# Minibinder variants against a DUF1844 domain-containing protein

The target is a DUF1844 domain-containing protein from Thermotogaceae.

Target sequence: MEEKKEKLSMKDLILLFFSTISARCWARLGLTEDEYGDFYQDLEEARLGIDMLDAIFNKIKGLVDEEVRREMEGVLSTLKLNYFHQYQKSKKKETKNA

Starting binder sequence: NPLPGMASHEPLPGETPEEYRAAKAYLAQLYRQLLRMLRRLLRRSNHRLIKEAIQREIDLTEEALRRALA

In silico complex, binder last:
Amino acid sequence: MEEKKEKLSMKDLILLFFSTISARCWARLGLTEDEYGDFYQDLEEARLGIDMLDAIFNKIKGLVDEEVRREMEGVLSTLKLNYFHQYQKSKKKETKNA
Amino acid sequence: NPLPGMASHEPLPGETPEEYRAAKAYLAQLYRQLLRMLRRLLRRSNHRLIKEAIQREIDLTEEALRRALA
């Protein structure tokens, strides 16, 4: 008789993706190391990730406990604030170089 | 404290030592936030493959944090 194996829940998989996409968004903002150990900014890629995290959060927020929900909301808020900040800085550089 | 600019391995041209340290401190804060989230997820997961993936992300993040604080 085999020991019962727990099936991978979609919720657990989604939460793992939320975590890893969040980390990649920070890297694409230029705030943390990228996957090569470099600091590199790509605001278009960061925005894509943040938009997807926002959509994920709004779909799953009623399905997770309150502690998890607050953590996800905090991460998303932090990402949005930093995206705006980095975006504004990039526009200033473009204006000066023109 | 205002939000820092991009982080770097060495101070950027024109960056004060204080600005450089603030960016590194913020970077470390972001890694600690990720670690908190990942560790919470690790405690809640009962699936072996998910636990292994989470642990790998924790290990990578701890290594990056160590480099940031060095």

All structures and outcomes here are computed predictions, with no laboratory measurement behind them.

## L3T

L3T, in the binder's N-terminal loop, is predicted to be strongly deleterious. In the starting design, L3 rests against target L81, N82 and H85, with a backbone hydrogen bond to H85. With threonine, the binder has no reliable placement. The shorter, more polar side chain probably covers this helical patch poorly.

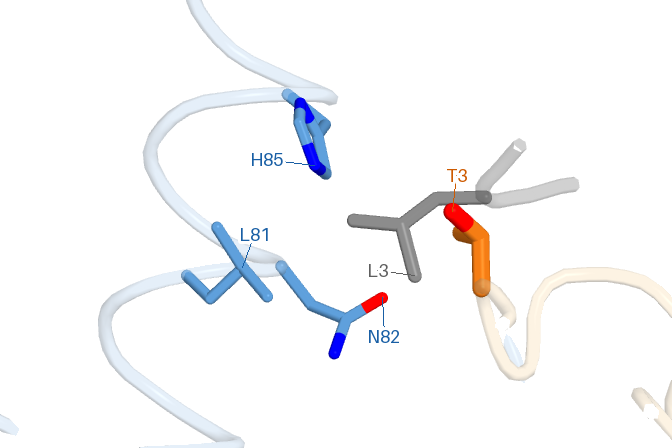
L3T beside target L81, N82 and H85, with the old side chain in gray, the new one in orange and target residues in blue. Throughout, dashed lines are the polar contacts of just the one model drawn; some don't hold up in repeat predictions, and the text doesn't count them.

## Y26R

Y26R, in binder helix 1, comes out far behind the starting design in the prediction. Y26 both lies against target N82 and hydrogen-bonds to it. The arginine variant's binding mode is uncertain, but a flexible, charged side chain plausibly cannot replace a ring that offers a flat surface and a well-placed hydroxyl.

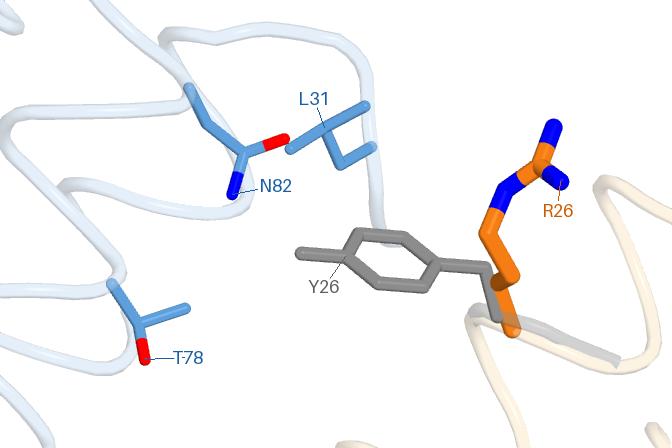
Y26R overlaid on the earlier pose, near target L31, T78 and N82.

## S8V

The loop mutation S8V is computed to be highly unfavorable. Binder S8 only grazes target F39, yet the valine variant yields no dependable complex. So slight a contact does not explain the loss; a β-branched residue may disturb the loop's shape.

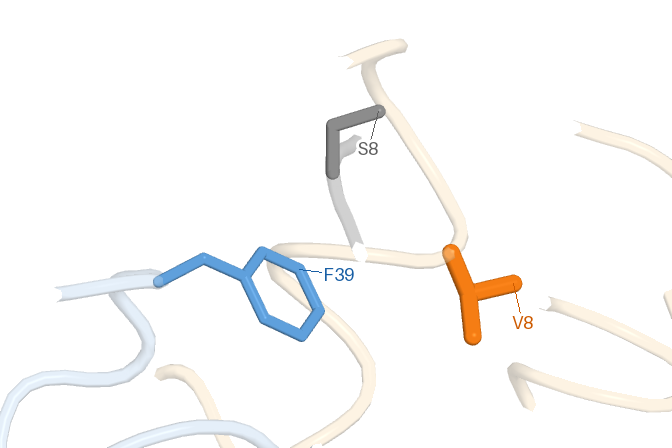
S8V superimposed on the earlier pose, next to target F39.

## L30I and L38F

Together, L30I and L38F in helix 1 come out far ahead in the prediction, and this design becomes the running best. Binder I30 keeps leucine's contacts with target W26 and T32 but gives up L31. Binder F38 holds target S19 and also reaches T20, while binder L34 loses its contact with S19. The broad ring may cover these small helical residues better than leucine does, although neither mutation can be credited alone.

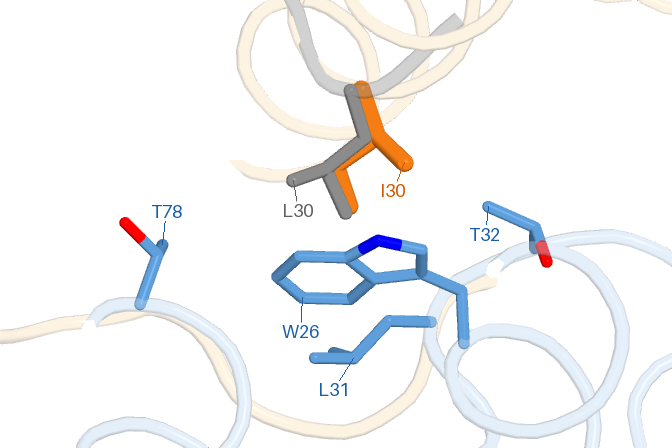
L30I among target W26, L31, T32 and T78.

## M6R

Against the new running best, M6R is predicted to be strongly deleterious. Binder M6 nestles against target loop residues G30, Y40 and Q41. Arginine instead lies on target F39 and forms a backbone hydrogen bond with G30, and binder L3 loses its packing on target L81 and N82 and its bond to H85. Methionine thus appears to help seat the neighboring stretch of loop.

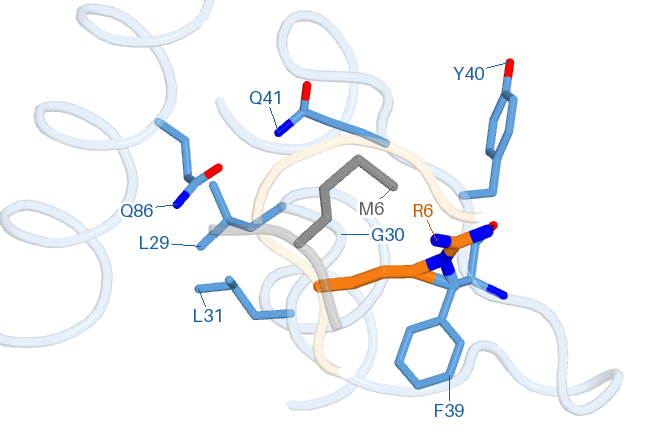
M6R with nearby target residues, including G30, F39, Y40 and Q41.

## F38V

F38V is computed to be unfavorable by a wide margin. It removes the helix 1 ring that spans target S19 and T20, and the binder can no longer be placed with confidence. Both leucine and phenylalanine reach S19 from here, which suggests that valine is too short; it is also a poorer helix former.

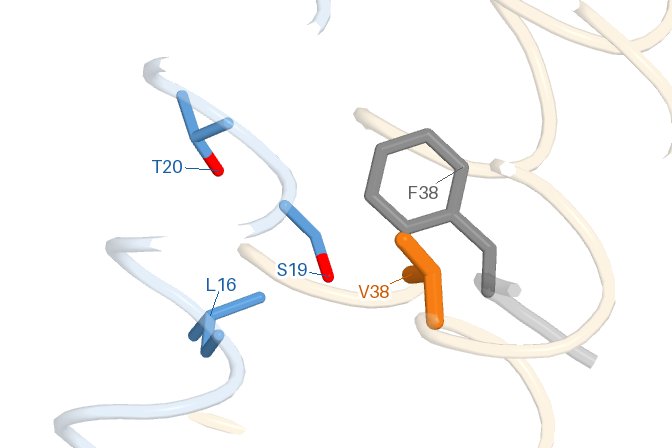
F38V facing target L16, S19 and T20.

## L27A

L27A, in helix 1, is predicted to be beneficial and is carried forward. Leucine presses on target T32 and F39, whereas alanine only brushes L31 and T32. Helix 2 gains contacts: binder E57 forms a salt bridge with target R24, and binder A64 meets target E33. Removing bulk may let the helices settle more closely onto the target.

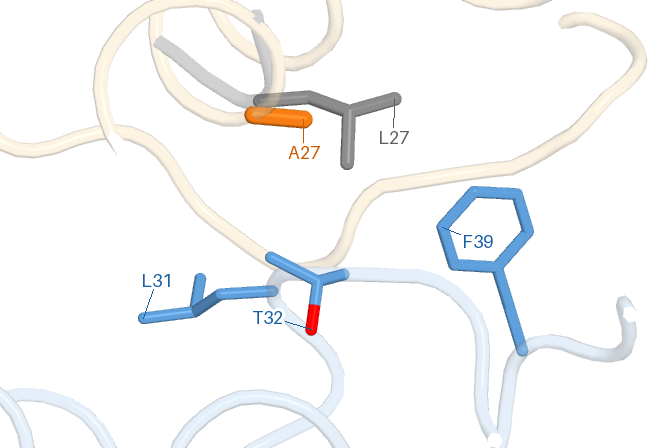
L27A beside target L31, T32 and F39.

## S8V and Y31T

The design combining S8V with Y31T comes out far behind the running best in the prediction. Binder Y31, in helix 1, leans on target T32 and hydrogen-bonds to the backbone of E33; threonine keeps only a faint touch on T32. Position 8 still grazes target F39. Despite some new helix 1 packing, binder L3 loses target L81 and H85, and binder P4 loses its backbone bond to target Q86. Since S8V is deleterious alone in the starting design, the share due to Y31T is unknown.

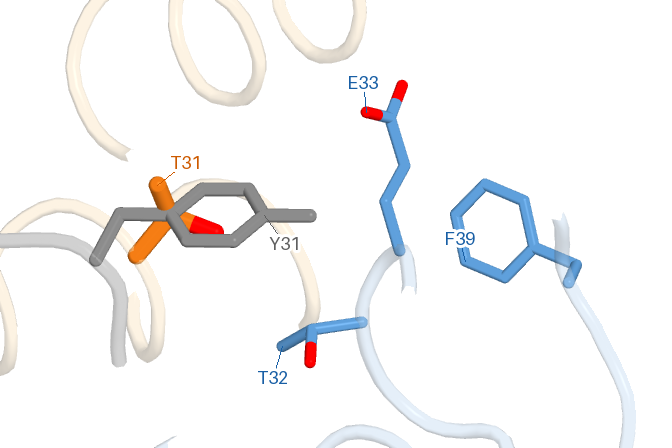
Y31T near target T32, E33 and F39.

## A27I

A27I is computed to be unfavorable, so alanine stays. Isoleucine, like alanine, makes only marginal contact with target L31 and T32. Binder M6, I30 and L34 each add packing, so the contacts do not explain the decline. It does fit a preference for a small residue at a position where alanine also outperforms leucine.

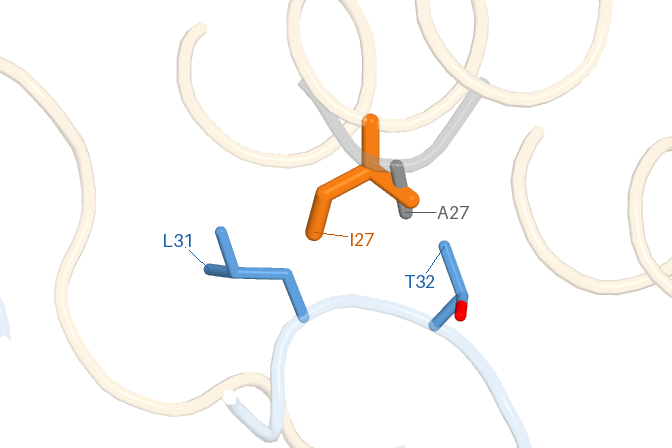
A27I alongside target L31 and T32.

## H9N and I30N

Pairing H9N with I30N is predicted to be severely deleterious. In the running best, binder loop residue H9 contacts target E33 and F39 and hydrogen-bonds to the G37 backbone, while binder I30 sits against target W26 and T32. The variant has no trustworthy pose. Asparagine may be too short at position 9 or too polar beside the tryptophan at position 30, but the effects cannot be separated.

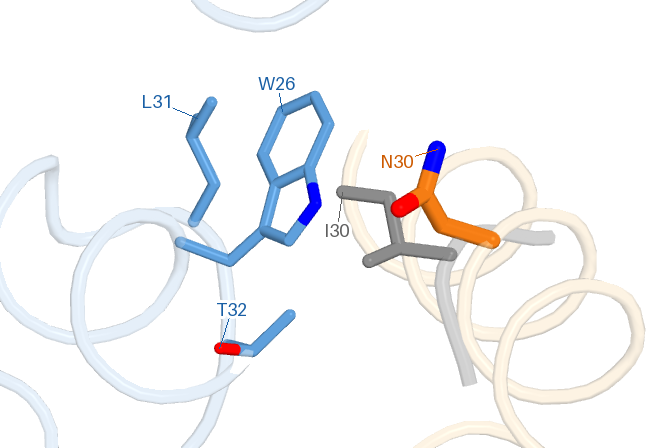
I30N overlaid on the earlier pose, with target W26, L31 and T32.

## A7R

A7R, in the N-terminal loop, comes out behind in the prediction. Arginine preserves alanine's backbone hydrogen bond with target G30 and its packing against L31 and F39. No lost contact accounts for the result, though confining a long, charged side chain beside hydrophobic residues could carry a cost.

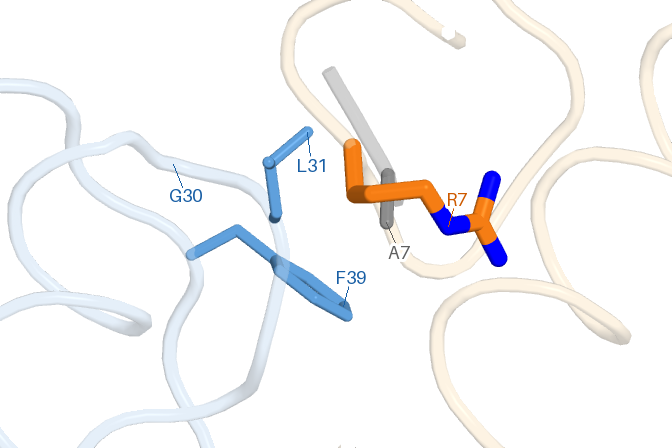
A7R against target G30, L31 and F39.

## R44N and K51Y

R44N and K51Y are together predicted to be neutral and are not retained. Binder R44, at the end of helix 1, has a salt bridge to target D12 that asparagine cannot make. Position 51, in helix 2, has no lasting target contact with either side chain. The bridge may be dispensable, or offset by new packing from binder L34, M37 and L41.

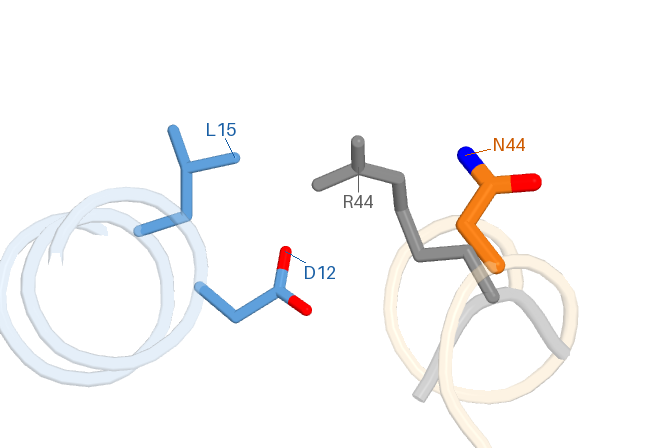
R44N near target D12 and L15.

## S8F

S8F is computed to be strongly unfavorable. Phenylalanine loses even serine's light touch on target F39, and neighboring binder A7 comes away from target L31. With valine also deleterious here, the likely inference is that this loop needs a small or polar residue to hold its shape.

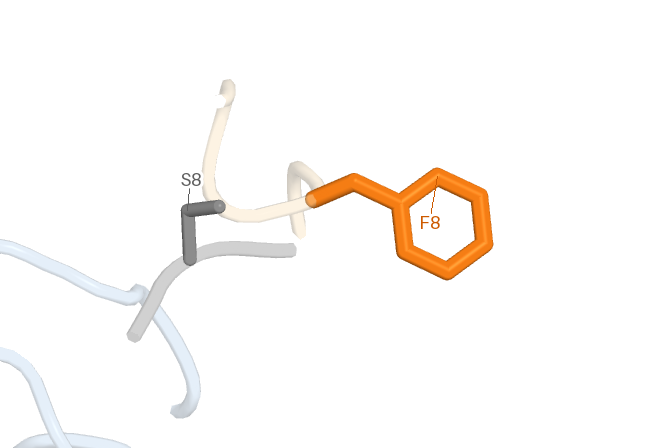
S8F with the old binder laid onto the new pose, and no target residue close enough to draw.

## R36E

The charge reversal R36E, in helix 1, is predicted to be neutral, leaving the running best in place. Binder R36 only skims target E71, and glutamate makes no persistent contact. Binder R40 also loses packing against target E67. Position 36 seems peripheral enough to tolerate either charge, even near an acidic patch.

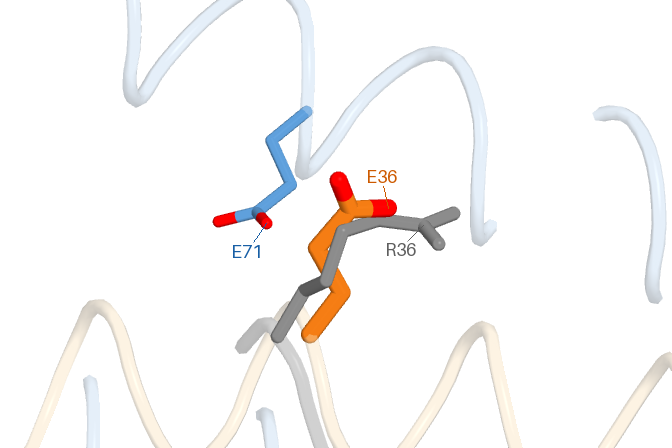
R36E opposite target E71.

## A53L

A53L, in helix 2, comes out level in the prediction and is not kept. Alanine touches target L16, while the larger leucine finds no stable partner; elsewhere, binder M37 gains target F18. These changes may cancel out, and the added hydrophobic bulk brings no evident advantage.

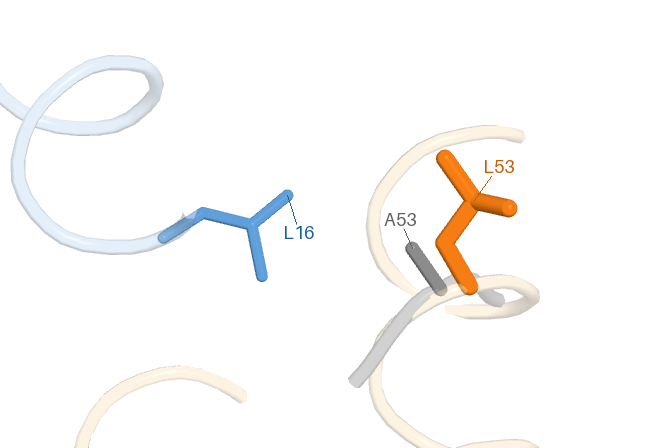
A53L next to target L16.

## A27D and K51R

A27D with K51R is computed to be highly unfavorable. Aspartate lies against target F39, where alanine only brushes L31 and T32, and binder position 51 still has no steady partner. A carboxylate beside an aromatic ring, near an acidic target loop, is a plausible cause, although the pairing leaves this unproven.

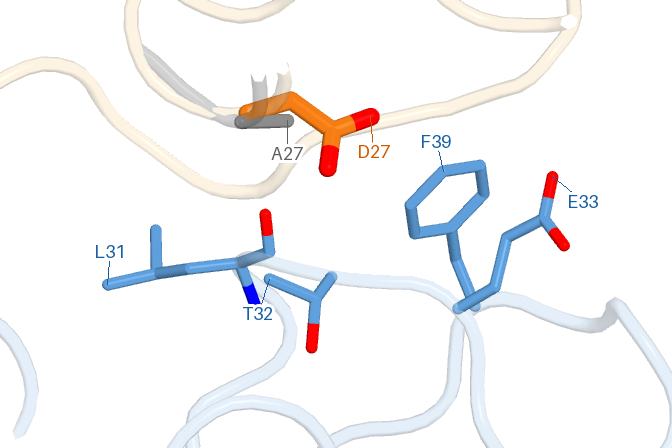
A27D among target L31, T32, E33 and F39.

## I54A

I54A, in helix 2, is predicted to be beneficial and joins the running best. Both side chains make only glancing contact with target L16. The gains appear on helix 1, where binder L34, M37 and R40 pick up target S22, F18 and V68, respectively. The smaller residue may allow the binder helices to adjust their fit.

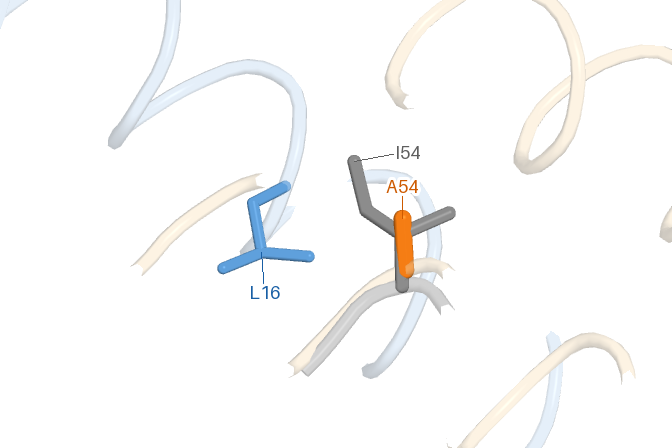
I54A beside target L16.

## L27A, L30I, L38F and I54A together

The best design overall carries these four mutations. It comes out far ahead of the starting design in the prediction, with a confidently modelled interface.

Final binder sequence: NPLPGMASHEPLPGETPEEYRAAKAYAAQIYRQLLRMFRRLLRRSNHRLIKEAAQREIDLTEEALRRALA

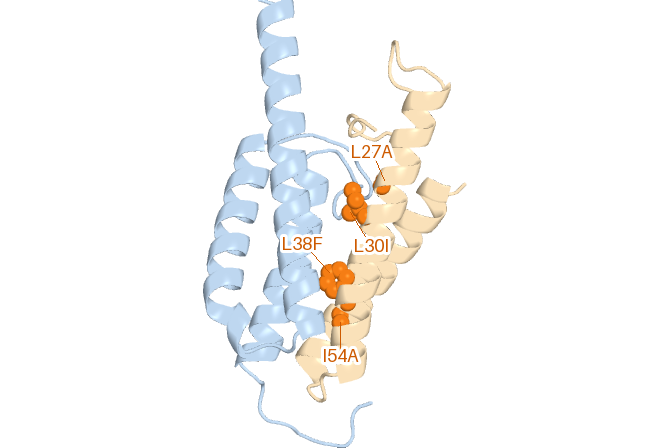
The whole final complex, with the target in pale blue, the binder in pale orange and the side chains changed by L27A, L30I, L38F and I54A as orange spheres.

## What this target wants from a binder

In the binder's N-terminal loop, the predictions favor hydrophobic L3 against target L81, N82 and H85, and M6 against target G30, Y40 and Q41. Small residues suit positions 7 and 8, and binder H9 supplies a hydrogen bond to the target's G37 backbone.

Along helix 1, they favor Y26 bonding to target N82, an aliphatic residue at position 30 against target W26, and a large hydrophobic residue at position 38, with phenylalanine covering target S19, T20 and A23. Binder Y31, L34, M37 and L41 extend the modelled interface, flanked by salt bridges that include binder R40 to target E67 and E71, and binder E57 to target R24; their individual contributions are untested. Alanine is preferred at positions 27 and 54, apparently because it leaves room for contacts elsewhere.

The predictions disfavor arginine at binder positions 6, 7 and 26, threonine at 3, valine at 38, and added bulk at 8 or 27. Aspartate at 27, asparagine at 9 or 30, and threonine at 31 are suspect on the evidence of paired mutations only.